Researcher: A methionine on the target lies against helix 3 of an 82-residue minibinder. The target is ArsD, the arsenical resistance operon repressor from Pleomorphomonas.

Target sequence: MKIELYDRPTCCSRTVDPALFRVAEDLRLIAKCGVEVSRYSLARTPQAFTANAEVLKEMGTTMERLPITVVDGRIVAIGRYLSREELAQAIDIKLEC

Starting binder: NPSEPLLSAKEIAEIIKEFAEQEPSLREKKRLARYLSRRSRISADILLSIISIFVEAIAEGEFTDKFFQENIRLIEALAEIN

Predicted starting complex, target first:
Amino acid sequence: MKIELYDRPTCCSRTVDPALFRVAEDLRLIAKCGVEVSRYSLARTPQAFTANAEVLKEMGTTMERLPITVVDGRIVAIGRYLSREELAQAIDIKLEC
Amino acid sequence: NPSEPLLSAKEIAEIIKEFAEQEPSLREKKRLARYLSRRSRISADILLSIISIFVEAIAEGEFTDKFFQENIRLIEALAEIN
Repeated sequence: MKIELYDRPTCCSRTVDPALFRVAEDLRLIAKCGVEVSRYSLARTPQAFTANAEVLKEMGTTMERLPITVVDGRIVAIGRYLSREELAQAIDIKLEC
Repeated sequence: NPSEPLLSAKEIAEIIKEFAEQEPSLREKKRLARYLSRRSRISADILLSIISIFVEAIAEGEFTDKFFQENIRLIEALAEIN
């Protein structure tokens, strides 16, 4: 089981999205359940985007399509962060580890 | 515009790098993004983000040759999907 977050670049944002703190905690809890978690950004890991043609196709016209969440190679969210409940459902795990 | 020859991914990346070294304003970044979008199959919105990332990487001392080469490949891949 692997979850990958293709994150929105923050270099051009004037505000910090509060969802970033919530998602970071949720991903940490998911990792404690033994799920492999990766976060990618264009600023730090452009090669991860190059390597995923489906992600490139989704973001190819606008940055508004980021963030993109991928679970076991399948895109499950485009343009928004998933809630804790949505993440738990997508990986079919209760976050009580 | 269709009448102008397209730039290669390497040419785009080199133009962005040289431009980013000059500490450009937001207006200047937007102008370059629009120019490059006419010379590529990549939207101005995507190019503006790449320009801004290059500026930030240079300012923070994190612009390496590896990072530059990875961005050439990214730009090439972005151009190919459009």

What does the interface look like?

Modeller: That methionine is M63. Binder helix 3 lies across target T61 to M63 and reaches L42 and A43, while helix 4 meets target P46, Q47 and L56. All structures and binding effects here are inferred by computation, not observed.

Researcher: The first step is S43P+I46V+S52H. Does the variant or the starting binder bind more strongly?

Modeller: The variant is predicted to be stronger and becomes the current lead. In the binder's loop, P43 trades serine's hydrogen bond to the target T61 backbone for packing on G60. On helix 3, the smaller V46 nestles against target M59, G60, T62 and M63, where isoleucine met T61 and M63. H52 rests on target C11, which serine only grazed. Binder N82 gains a hydrogen bond to the target G60 backbone, while N71 loosens from target P46. A closer fit around the glycine may help, but the mutations share the credit.

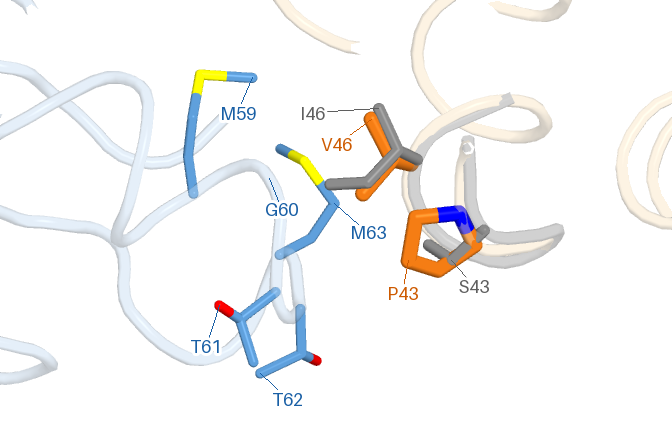
I46V and S43P beside target M59 to M63, with old side chains gray, new ones orange and target residues blue. Here and below, any dashes link polar atoms that lie close in one sampled model; the text goes by what most predictions agree on, which may be fewer bonds.

Researcher: How does V46L+L78I affect recognition of the target?

Modeller: Predicted recognition suffers. Binder L46 keeps only target M63 of valine's partners, and S49 loses its hold on that methionine. On helix 4, I78 still meets target L56. The lost contacts suggest that leucine, branching farther from the backbone, fits poorly at 46.

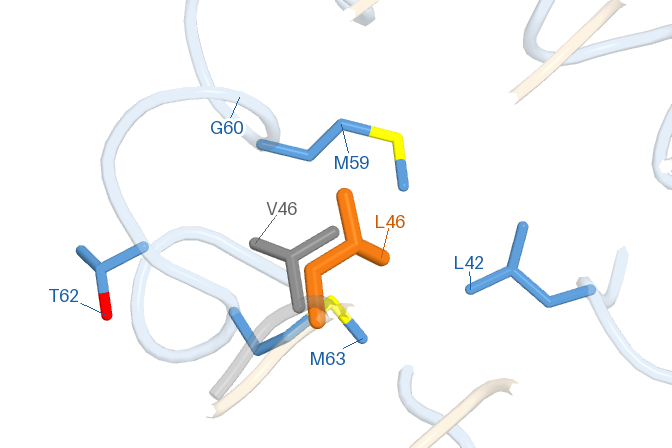
V46L beside target L42, M59, G60, T62 and M63.

Researcher: Is binding enhanced by E70K+L74F+I81G?

Modeller: No, predicted binding is greatly diminished, with no reliable pose. In the current lead, helix 4 places E70 against target Q47, L74 loosely near L42, P46, F49, T50 and L56, and I81 on L56 and K57. Glycine removes a packing side chain and tends to weaken helices, though the charge reversal or bulky ring could also matter.

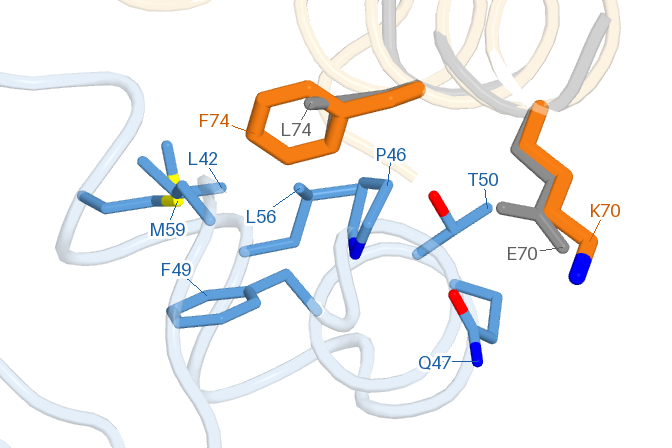
L74F and E70K laid onto the earlier pose, near target L42, P46, F49 and L56.

Researcher: Is V46M+F67I+L74T bad news for binding?

Modeller: Yes, very bad news in the prediction, which leaves the binder's placement uncertain. Methionine may be too long for valine's niche beside target G60. Binder F67 and L74 only brush the target around L42 and P46, but shrinking them could disturb helix 4's own packing.

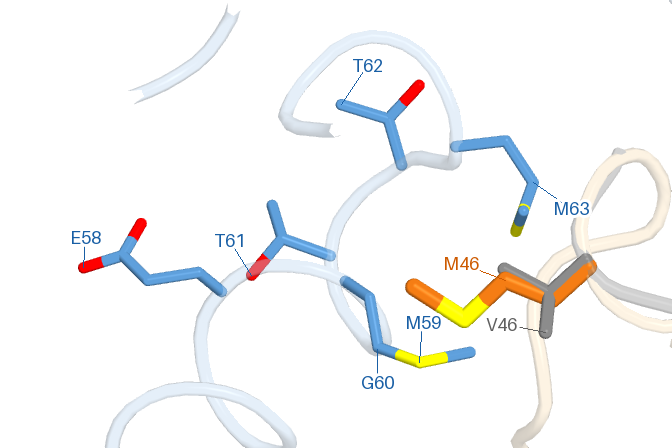
V46M laid onto the earlier pose, beside target E58 to M63.

Researcher: Does D45E+I53K+N71S hurt or help?

Modeller: It is predicted to hurt badly, and no dependable complex emerges. Binder D45 hydrogen-bonds to target T62 and the M63 backbone, a geometry that longer glutamate may miss. I53K puts a charge against the nonpolar target L42 and A43. Binder N71 has little contact to lose, so the other mutations are likelier causes.

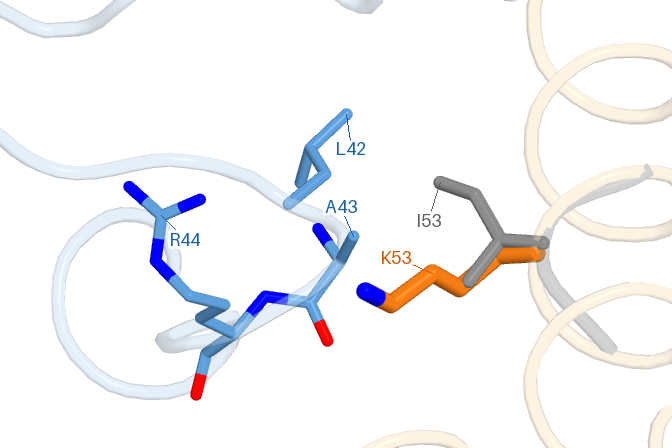
I53K laid onto the earlier pose, beside target L42, A43 and R44.

Researcher: Rank E70Y+A77K against the current lead.

Modeller: The current lead is expected to bind more strongly. Binder Y70 meets target Q47 as glutamate did, and K77 presses on target T50 and L56, which alanine hardly reached. However, binder N82 loses its hydrogen bond to the target G60 backbone. Lysine might nudge the end of helix 4 away, so added contact need not be a gain.

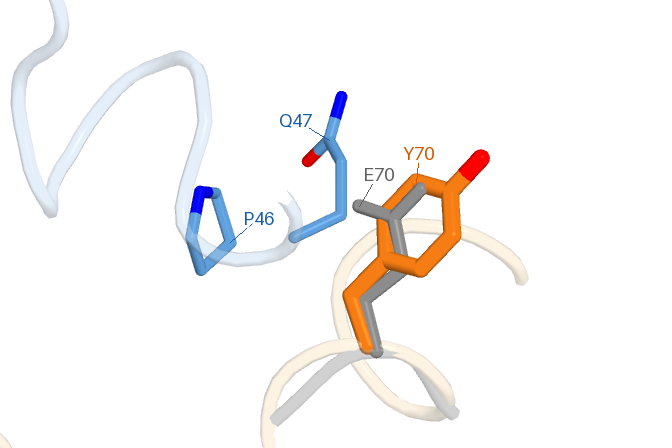
E70Y beside target P46 and Q47.

Researcher: What does V46L+E76D do to recognition?

Modeller: Recognition suffers severely in the prediction. Binder L46 loses target M59, P43 shifts from target G60 to T61, and D45 loses its backbone hydrogen bond to M63. Position 76 has no lasting target contact, though aspartate may weaken helix 4. Both variants with leucine at 46 lose ground, which casts suspicion on it without isolating it.

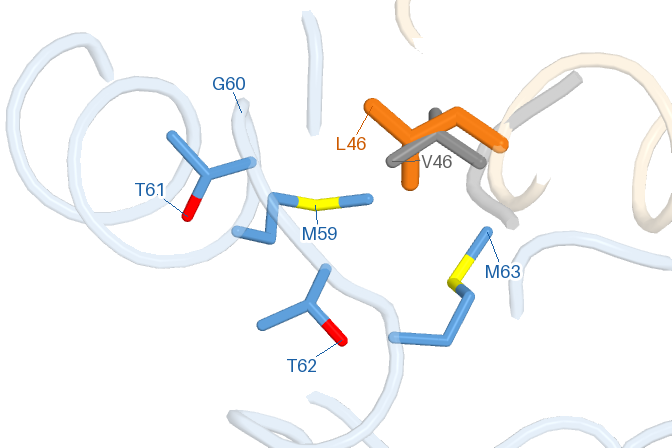
V46L beside target M59 to M63.

Researcher: Does I53F+E70R+I81M enhance binding?

Modeller: No, computed binding falls sharply, and the pose is unresolved. Phenylalanine may crowd target L42 and A43, arginine reverses the charge facing target Q47, and flexible methionine replaces a branched side chain on target L56 and K57. Any of these could be responsible.

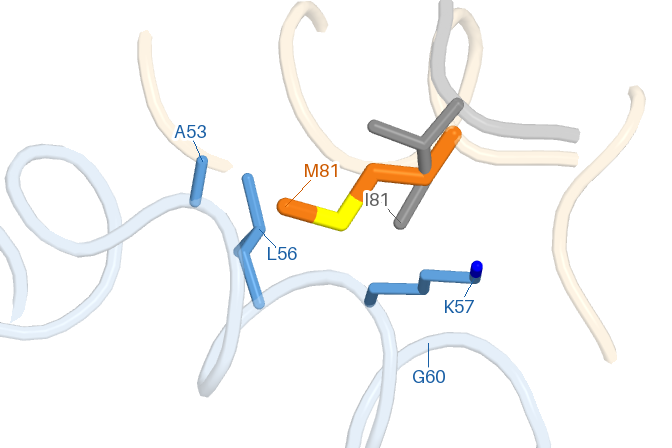
I81M laid onto the earlier pose, near target A53, L56, K57 and G60.

Researcher: Is V46I+H52D bad news?

Modeller: It is predicted to be neither good nor bad, so the current lead stays. Binder I46 keeps valine's partners, perhaps because both branch right next to the backbone. D52 moves from target C11 to C12, while binder I53 picks up target P9 and binder E56 meets C11. Binder P43 and N82 both let go of target G60, so gains and losses may cancel.

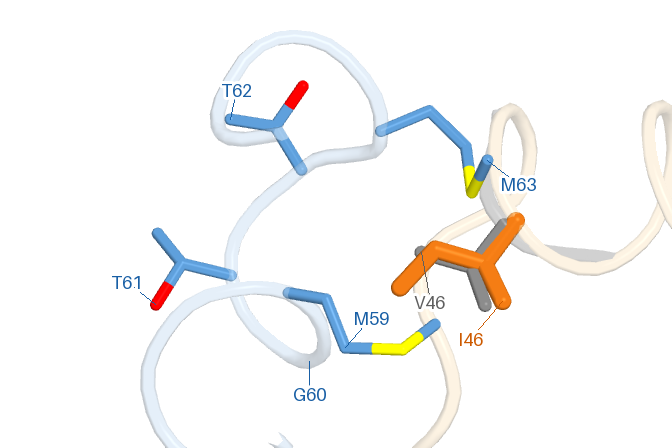
V46I beside target M59 to M63.

Researcher: Say whether S3N+E18R hurts or helps.

Modeller: It helps predicted binding, and this variant becomes the current lead. Neither position 3, in the binder's opening loop, nor 18, on helix 1, has steady target contact before or after. The contacts do not explain the gain, though an effect on fold or overall charge is possible.

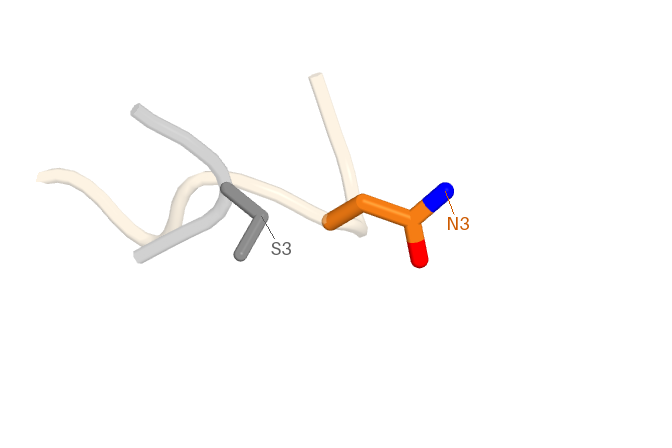
S3N, with the old binder laid onto the new pose and no target residue near enough to draw.

Researcher: Which binds more strongly, S49N+H52D or the current lead?

Modeller: The current lead, by a wide predicted margin, and the variant finds no convincing pose. Binder S49 sits against target M63, and H52 now against C11 and C12. Since D52 was tolerated earlier alongside other residues, suspicion falls on asparagine being too large beside the methionine.

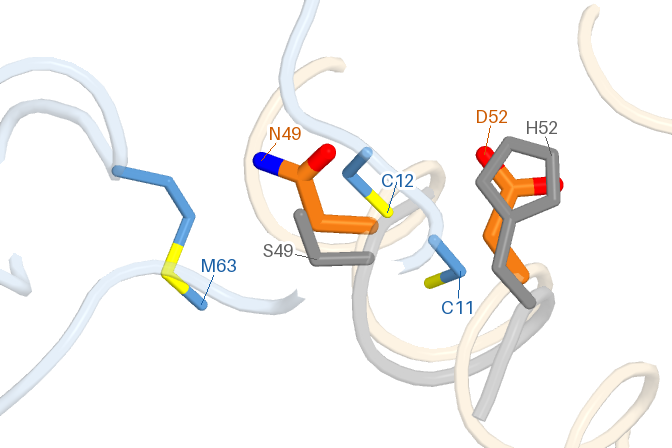
S49N and H52D near target C11, C12 and M63.

Researcher: How does recognition respond to Q22K+E56D+I81L?

Modeller: Predicted recognition improves, making this the current lead. Binder L81 keeps isoleucine's contacts with target L56 and K57, binder D56 skims target C11 as glutamate did, and K22 lies off the interface. Binder H52 loses target C12. Leucine's preference for helices might help, but the contacts show no clear cause.

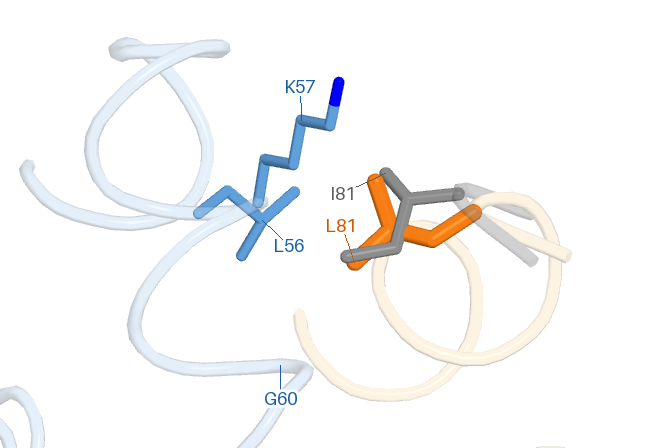
I81L beside target L56, K57 and G60.

Researcher: Is binding enhanced by D45N+D56E+L81F?

Modeller: No, it is expected to be much diminished, with no trustworthy pose. Asparagine removes binder D45's charge and swaps an acceptor oxygen for a donor group, possibly spoiling the bonds to target T62 and M63. Phenylalanine may be too bulky against target L56 and K57. Binder E56 appeared in earlier leads, so it is less suspect.

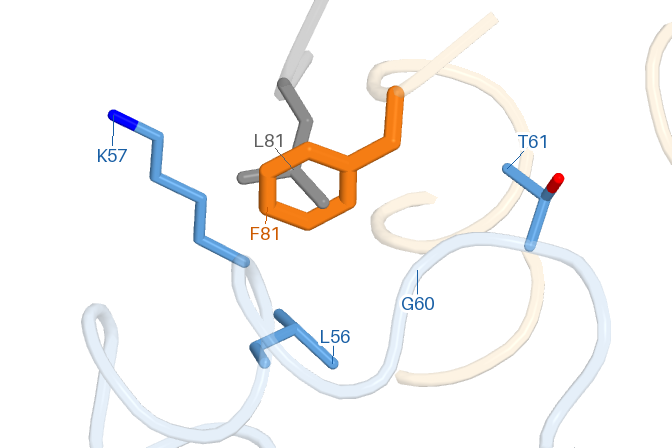
L81F near target L56, K57, G60 and T61.

Researcher: Is D56Y+L74Y bad news?

Modeller: Yes, the predicted loss is large and the docking uncertain. Binder D56 makes only glancing contact with target C11, as L74 does with the patch around target F49. Light contact need not mean spare room: phenylalanine, threonine and now tyrosine at 74 all accompany large losses, although never alone.

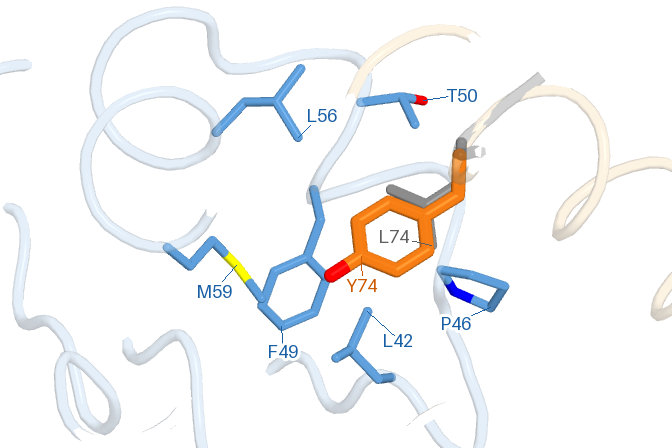
L74Y near target L42, P46, F49, T50, L56 and M59.

Researcher: Does D56E+L78R hurt or help?

Modeller: It hurts heavily in the prediction, leaving no settled pose. Binder position 56 merely regains its earlier glutamate near target C11. The likelier cause is R78, which brings a charge to a leucine-on-leucine contact with target L56.

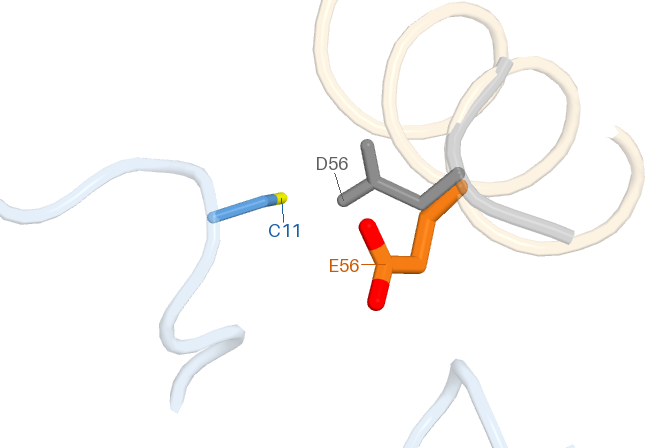
D56E laid onto the earlier pose, beside target C11.

Researcher: Rank P43D+F67L+L78K against the current lead.

Modeller: The current lead is predicted to be far stronger, and the variant cannot be placed reliably. Binder P43 rests on target G60, F67 now on target P46, and L78 on target L56. The mutations put charges at 43 and 78 and remove the ring at 67, plausibly weakening each of these contacts.

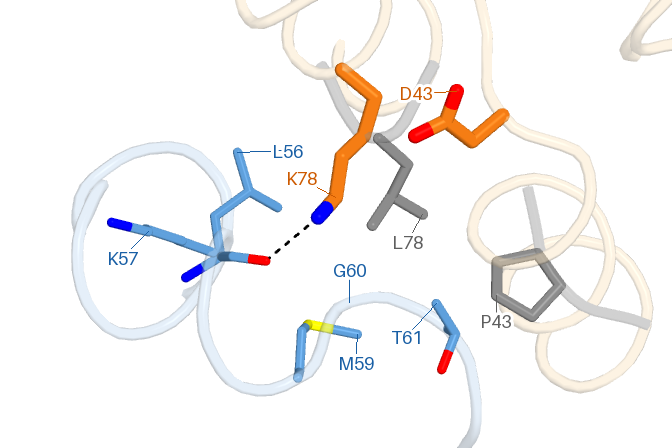
L78K and P43D near target L56, K57, M59, G60 and T61.

Researcher: Which design is best overall, and what does this target want?

Modeller: The best carries S43P+I46V+S52H, S3N+E18R and Q22K+E56D+I81L. It is predicted to bind far better than the start, with a confidently modelled interface.

Final binder: NPNEPLLSAKEIAEIIKRFAEKEPSLREKKRLARYLSRRSRIPADVLLSIIHIFVDAIAEGEFTDKFFQENIRLIEALAELN

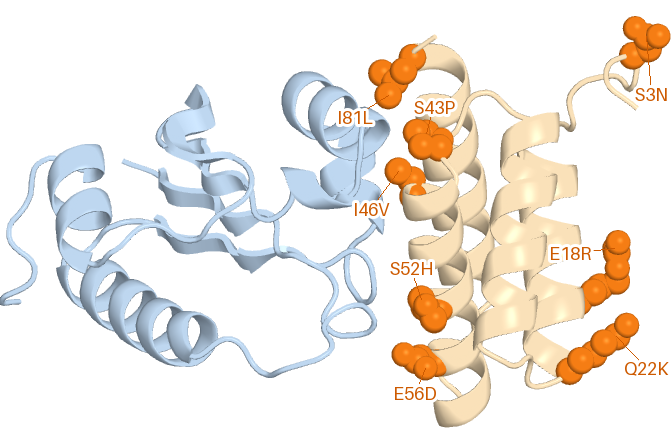
The final complex, with the target pale blue, the binder pale orange and side chains that differ from the start as orange spheres.

Modeller: The predictions favor a close fit along target M59 to M63: proline at binder 43, aspartate at 45 for hydrogen bonds, valine or perhaps isoleucine at 46, and a small serine at 49. Histidine at 52 suits target C11, though aspartate can be tolerated. Elsewhere they favor nonpolar packing, with binder I53 on target L42 and A43, F67 on P46, and leucines at 78 and 81 on L56, while keeping binder L74.

They disfavor leucine or methionine at binder 46, replacing D45, charges at 53 or 78, glycine at 81, and aromatic rings at 53, 74 or 81. Because every step combines mutations, these preferences for single positions remain inferences.